A nanobody against an SRPBCC domain-containing protein

A glutamine on a β-strand sits at the centre of this site on the target, an SRPBCC domain-containing protein. The starting binder, a 125-residue nanobody, reaches it with both CDR2 and CDR3, the latter pairing with the strand backbone to backbone and also meeting a nearby helical surface. All structures and changes in binding described here are computational predictions, not measurements.

Target sequence: MKEKFVIQVLLKTSAKVLESKISTPAGLGEWFCEDVNEREGHYFFKWDNHEEKAALLAHKPFQFIRFKWSEDEENNLDTFFEIATEKDALTSNITLVITDFSYPEDKDNSVMMWEQQIVKLRRLIGS

Starting nanobody: EVQLVESGGGLVQPGGSLTLSCAASGFTFSRYAMAWYRQAPGKKRELVAGIFFTGATLYMDSVKGRFTISRDNAKNSVYLQMNSLRAEDTAVYYCATDDGEIVVWYDGDPDGGLWGQGTLVTVSS

Backbone model:
Amino acid sequence: MKEKFVIQVLLKTSAKVLESKISTPAGLGEWFCEDVNEREGHYFFKWDNHEEKAALLAHKPFQFIRFKWSEDEENNLDTFFEIATEKDALTSNITLVITDFSYPEDKDNSVMMWEQQIVKLRRLIGS
Amino acid sequence: EVQLVESGGGLVQPGGSLTLSCAASGFTFSRYAMAWYRQAPGKKRELVAGIFFTGATLYMDSVKGRFTISRDNAKNSVYLQMNSLRAEDTAVYYCATDDGEIVVWYDGDPDGGLWGQGTLVTVSS
């Protein structure tokens, strides 16, 4: 059974810049993976010569975008992955909140992949 | 030297409320993220709520709208206000801490985490 994990990270960026990087195929293709195509609510994420399909479950601009991996849906897993943002009322800082699921044996690799993606995102936005 | 001490657990009826406290010592509390986990009998620990060092909060869906996490950096304490308690909230509750700019909370026992002894919450009809 897959288990949930949550990653929190502080980003020093504007909400508008961050939204453009997390909620569009072009933006996600700059840090999350190598290329993204979207068709009729389905996102096709490419790494190397491997492609993963996910359905867009929900998007609330400047709050979160949530997806469901097609493989997890085919296996009837109650999972999702989500990229969420929360703006600090007193500063211009934004907390990025990632929610994802992995099998226990894969958790270190999954977290490490997210950490590497977050490093790319920070470099992209100048954070 | 580093300690986390949970308190405030007890027996409560469904629909009732409790406030849990976690007193921290031995580290610079204001630089650390804090979280509450819980463990029901025969189950793995699960994340309940977290609070970043900036004060930003997160909640698992099972408790959103019912639980509120807060922190008081002057008292080196984190709190969990639990309302509308249900039988499935029965568990030993633990506070946890993590440092750094990228904080990871994982359902289940994270390796090398700092934990207190826990406080038992029993919700009984």

Numbering is sequential along each chain and follows no antibody scheme. Each round makes substitutions in the parent, meaning the best design so far.

Round 1. Trp105Tyr/Asp111Tyr alters CDR3, where Trp105 pairs its backbone with target Val6 and hydrogen-bonds to target Gln8, while binder Asp111 has no lasting contact. The pair is predicted to be strongly unfavorable to binding. The variant cannot be placed reliably on the target, and the two effects cannot be separated. The starting design remains the parent.

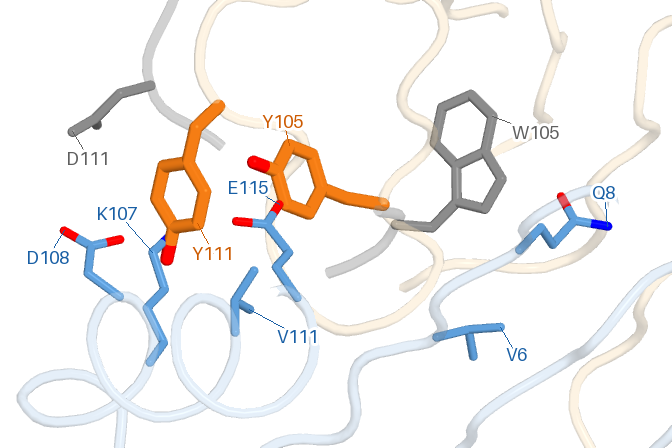
Trp105Tyr/Asp111Tyr is overlaid on the parent's pose near target Val6, Gln8, Lys107 and Asp108, with old side chains gray, new ones orange and target residues blue. Each close-up shows one of several predicted models, with close polar atoms joined by dashes; some don't hold up in repeat predictions, and the text doesn't count them.

Round 2. Leu58Ile/Trp105Tyr combines the same tyrosine with a change in CDR2, where Leu58 rests against target Gln8. Per the model, binding moves downward, and the parent stays. No dependable pose emerges. Both old side chains meet that glutamine, so either substitution could disturb the fit around it.

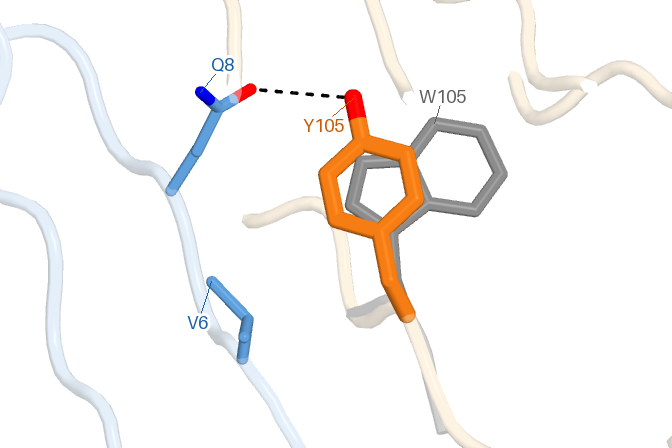
Trp105Tyr is shown beside target Val6 and Gln8.

Round 3. Trp105Val alone puts a small, branched residue where the tryptophan meets target Val6 and Gln8. The modelled complex is likely much looser than the parent's, and valine is dropped. Its pose is uncertain, but since valine suits β-strands and retains the backbone groups for pairing, the loss probably reflects the missing indole.

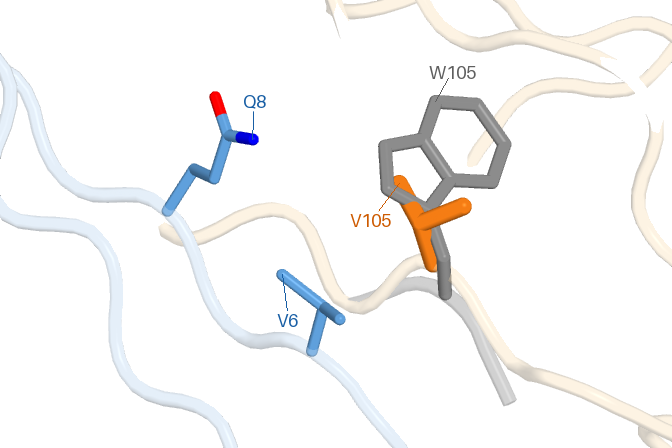
Trp105Val is shown beside target Val6 and Gln8.

Round 4. Ala56Val/Gly108Tyr enlarges Ala56 in CDR2, which touches target Thr95, and Gly108 in CDR3, which has no regular partner. The computation predicts stronger binding, and this design becomes the parent. Binder Val56 reaches target Glu86 as well as Thr95, and binder Tyr108 lies against target Glu3, although framework Leu47 loses touch with target Val6. Added packing plausibly explains the gain, but neither substitution can be credited alone.

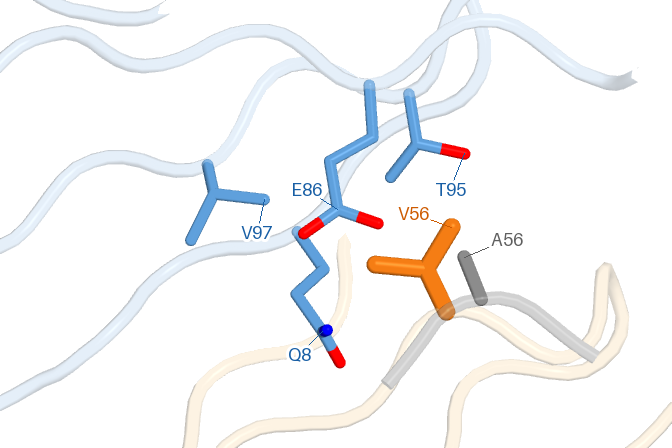
Ala56Val is shown among target Gln8, Glu86, Thr95 and Val97.

Round 5. Ile102Trp/Val104Pro changes CDR3 residues that span the target's strand and helix: Ile102 contacts target Val9, Glu115 and Ile118, and Val104 contacts target Ile7 and Val111. In the model, the pair seems highly unfavorable to binding and is discarded. There is no trustworthy pose to inspect. Tryptophan may be too bulky, and proline may distort the paired backbone.

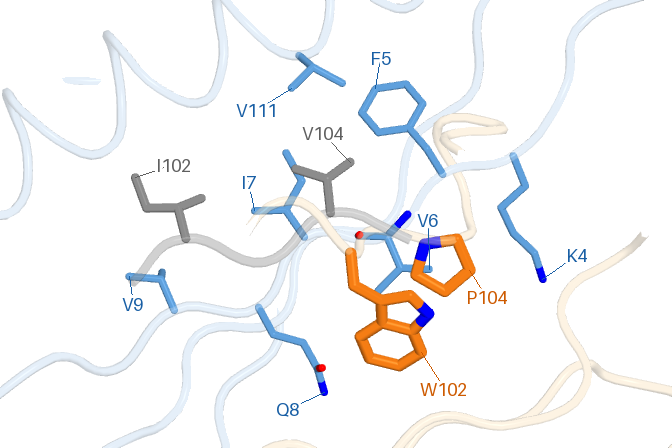
Ile102Trp/Val104Pro is overlaid on the parent's pose along target Lys4 to Val9, with target Val111 nearby.

Round 6. Val56Arg/Ile102Ser replaces the valine lying on target Glu86 and Thr95 and the isoleucine lying on target Val9, Glu115 and Ile118. Predicted binding falls steeply, leaving the parent in place. The new contacts are unresolved. Serine would plausibly give up hydrophobic packing, while arginine may crowd its position despite the neighbouring glutamate.

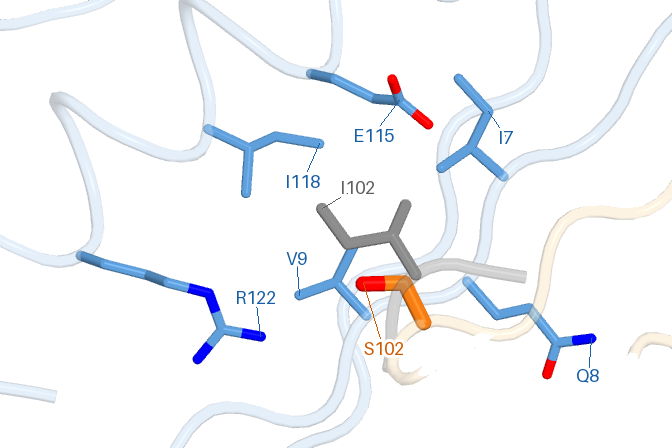
Ile102Ser is shown with target Val9, Glu115, Ile118 and Arg122.

Round 7. Trp105Tyr now comes alone, at the residue hydrogen-bonded to target Val6 and Gln8. The complex is expected to be far looser, so the parent is kept. The variant finds no convincing pose. Tyrosine is thus enough to cause a predicted loss, suggesting that the position needs the indole's size or shape beyond simple aromaticity.

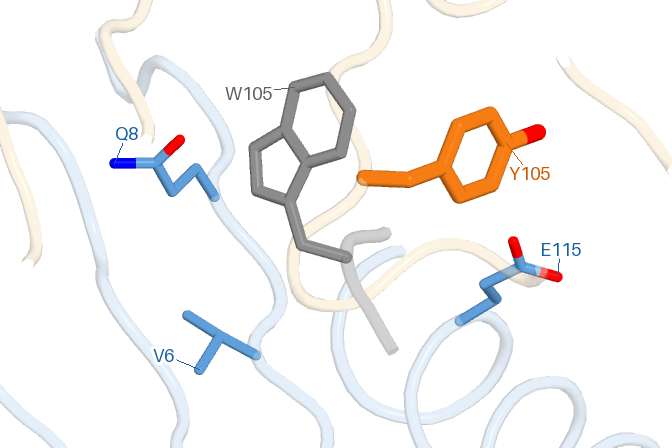
Trp105Tyr is overlaid on the parent's pose near target Val6, Gln8 and Glu115.

Round 8. Asp107Glu adds a methylene to a CDR3 residue that lies against target Lys4 and pairs with its backbone. The substitution is predicted to strengthen binding greatly, and it joins Val56 and Tyr108 in the parent. Binder Glu107 keeps the old contacts and adds a hydrogen bond to the backbone of target Lys4, while framework Met60 regains contact with that lysine. Since the charge is unchanged, longer reach is the likely advantage.

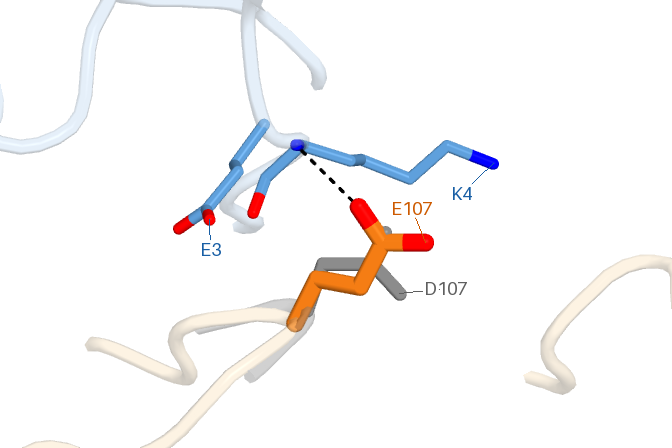
Asp107Glu is shown beside target Glu3 and Lys4.

Round 9. Phe52Asp/Trp105Tyr alters both loops. Binder Phe52 covers target Gln8, Val9, Leu10 and Thr95, while in this parent Trp105 retains only its backbone bond to target Val6. The pair appears very unfavorable to modelled binding and is not kept. The nanobody shifts: Asp52 only grazes target Gln8, while Tyr105 leans on it and keeps the backbone bond. Binder Phe53, Thr54 and Val56 lose contact with target Leu10, Thr95 and Glu86, respectively, suggesting that CDR2 has come unseated.

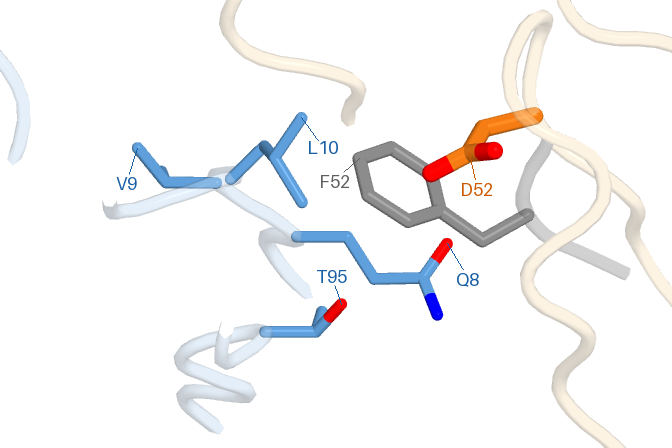
Phe52Asp is shown with target Gln8, Val9, Leu10 and Thr95.

Round 10. Leu58Ile/Trp105Tyr returns in the current parent, where Leu58 touches target Val6 and Gln8 and Trp105 pairs with target Val6. Per the model, binding moves sharply downward, and the parent stands. With no reliable placement, contacts cannot explain the loss, but the substitutions gained since round 2 apparently do not make this pair tolerable.

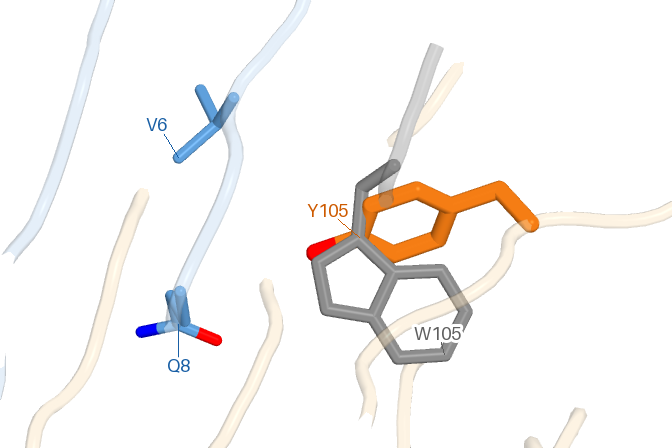
Trp105Tyr is overlaid on the parent's pose beside target Val6 and Gln8.

Round 11. Phe52Asp alone removes the ring spread over target Gln8, Val9, Leu10 and Thr95. The computed complex is likely much looser, and phenylalanine stays. Binder Asp52 merely brushes target Gln8 and Thr95, and binder Thr54 loses its hydrogen bond to that threonine. A short carboxylate probably cannot cover this partly hydrophobic patch and would be costly to bury there.

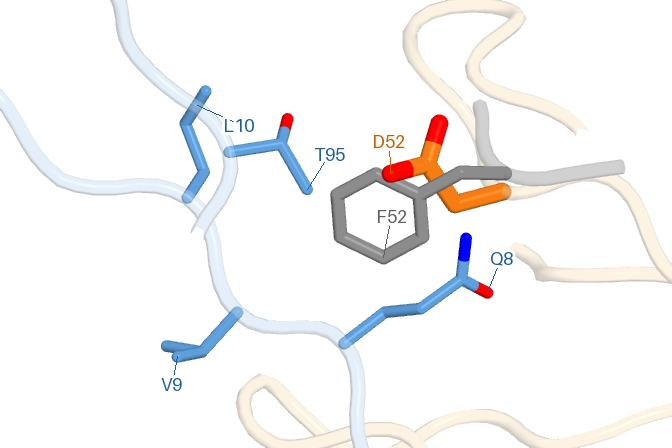
Phe52Asp is shown against target Gln8, Val9, Leu10 and Thr95.

Round 12. Trp105Tyr is tried alone in the parent carrying Glu107, where the tryptophan's only steady contact is its backbone bond to target Val6. It is predicted to weaken binding greatly and is set aside. No clear pose results. Because this parent already lacks the tryptophan's hydrogen bond to target Gln8, losing that bond cannot be the general explanation, and the contacts leave the preference unexplained.

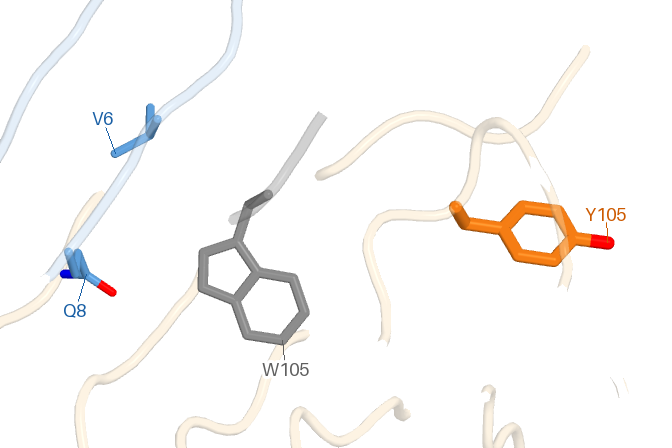
Trp105Tyr is laid onto the parent's pose next to target Val6 and Gln8.

Round 13. Tyr106Val shrinks a CDR3 residue that contacts target Phe5, Lys107 and Val111 and hydrogen-bonds to target Asp108. It seems about neutral for predicted binding, and the parent keeps tyrosine. Binder Val106 touches only target Lys107, and binder Asp111 comes close to the like-charged target Asp108. The poorer contacts do not account for so little change, though valine's preference for strands may compensate.

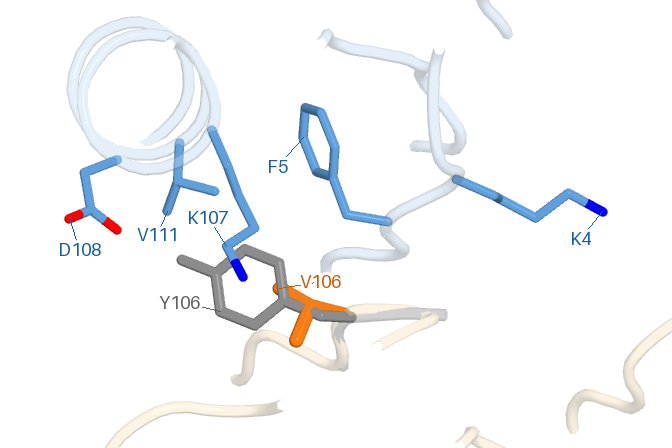
Tyr106Val is shown with target Phe5, Lys107, Asp108 and Val111.

Round 14. Phe52Asp/Gly113Asp replaces the ring on target Gln8, Val9, Leu10 and Thr95, along with a CDR3 glycine that makes no persistent contact. Modelled binding moves downward, and neither is carried forward. Binder Asp52 skims target Gln8 and Thr95, and binder Asp113 finds no stable partner. Binder Thr54 trades its hydrogen bond to target Thr95 for contact with target Leu10. The missing ring is again the likely cause.

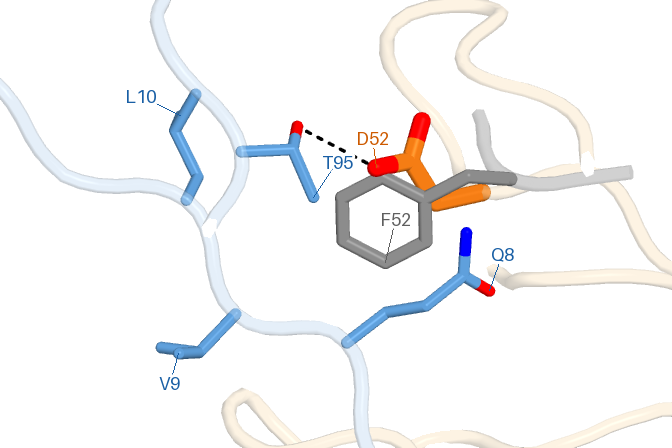
Phe52Asp is shown near target Gln8, Val9, Leu10 and Thr95.

Round 15. Phe52Asp/Leu58Ile changes the same phenylalanine together with the leucine on target Val6 and Gln8. The complex is expected to be far looser, so the parent is unchanged. Binder Asp52 has no lasting contact, and Ile58 keeps only target Val6. Binder Thr54 and Val56 both release target Thr95, and Val56 also leaves target Glu86. In CDR3, Trp105 settles against target Val6 and Gln8, and Asp109 gains a backbone hydrogen bond to target Lys107, apparently too little to offset the retreat of CDR2.

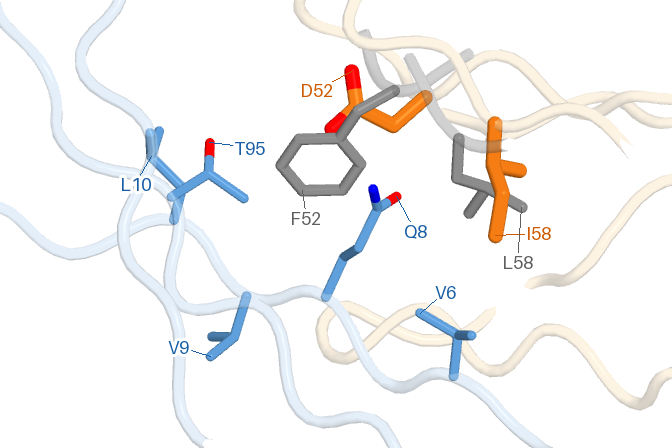
Phe52Asp/Leu58Ile is shown with target Val6, Gln8, Val9, Leu10 and Thr95.

Round 16. Val103Leu/Tyr106Asp alters the valine whose backbone pairs with target Gln8 and the tyrosine meeting target Phe5, Lys107, Asp108 and Val111. The computation predicts much weaker binding, and the pair is dropped. The variant has no well-defined pose. A carboxylate near target Asp108 and its hydrophobic neighbours may be less tolerable than valine, but the leucine could also contribute.

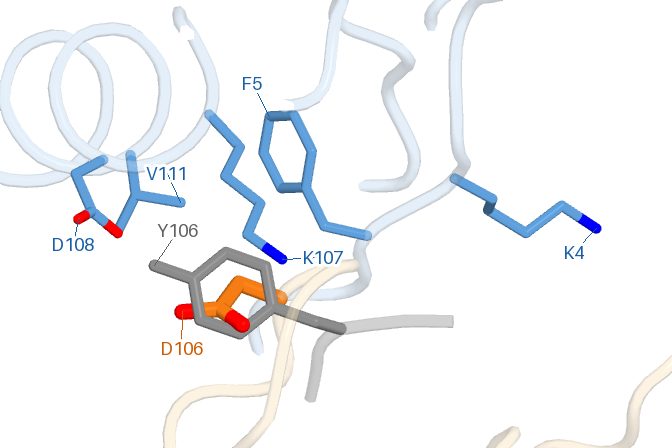
Tyr106Asp is overlaid on the parent's pose near target Phe5, Lys107, Asp108 and Val111.

Round 17. Phe53Gly/Tyr106Ile removes the CDR2 ring resting on target Leu10 and replaces the tyrosine between target Phe5 and the helix. The pair seems strongly unfavorable to predicted binding, and the parent is retained. No pose can be assigned with confidence. Since the similar valine is tolerated at binder position 106, suspicion falls on the glycine, which removes packing and adds flexibility, although it is never tested alone.

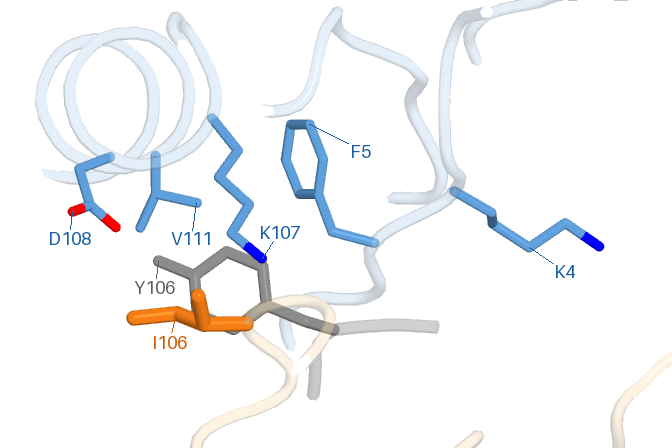
Tyr106Ile is overlaid on the parent's pose near target Phe5, Lys107, Asp108 and Val111.

The best design is the one from round 8, carrying Ala56Val/Asp107Glu/Gly108Tyr. It is predicted to bind far better than the starting nanobody, and its interface is modelled with confidence.

Final nanobody: EVQLVESGGGLVQPGGSLTLSCAASGFTFSRYAMAWYRQAPGKKRELVAGIFFTGVTLYMDSVKGRFTISRDNAKNSVYLQMNSLRAEDTAVYYCATDDGEIVVWYEYDPDGGLWGQGTLVTVSS

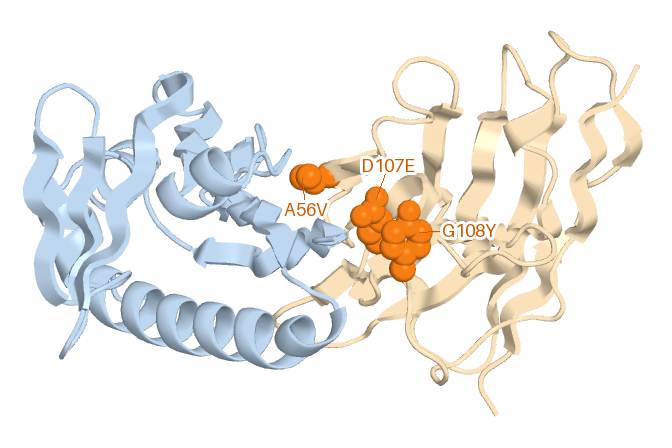
The whole final complex is shown with the target pale blue, the binder pale orange and the side chains of Ala56Val/Asp107Glu/Gly108Tyr as orange spheres.

The predictions favor a binder that extends the target's sheet, with CDR3 positions 103, 105 and 107 paired to the backbones of target Gln8, Val6 and Lys4. They prefer tryptophan at binder position 105 and glutamate over aspartate at 107. The binder's aliphatic Ile102 and Val104 bridge strand and helix and look worth keeping, though both are changed only in pairs. At the margins, binder Glu101 and Lys44 form untested salt bridges with target Arg122 and Glu3.

In CDR2, the predictions favor the Phe52 ring over target Gln8 to Leu10 and Thr95, probably supported by binder Phe53 and Leu58. Binder Val56 and Tyr108 are favored together, and position 106 accepts tyrosine or valine. The clearest things to avoid in the binder are aspartate at 52 and tyrosine or valine at 105. On the weaker evidence of paired substitutions, the predictions also discourage glycine at 53, arginine at 56, tryptophan or serine at 102, leucine at 103, proline at 104 and aspartate at 106.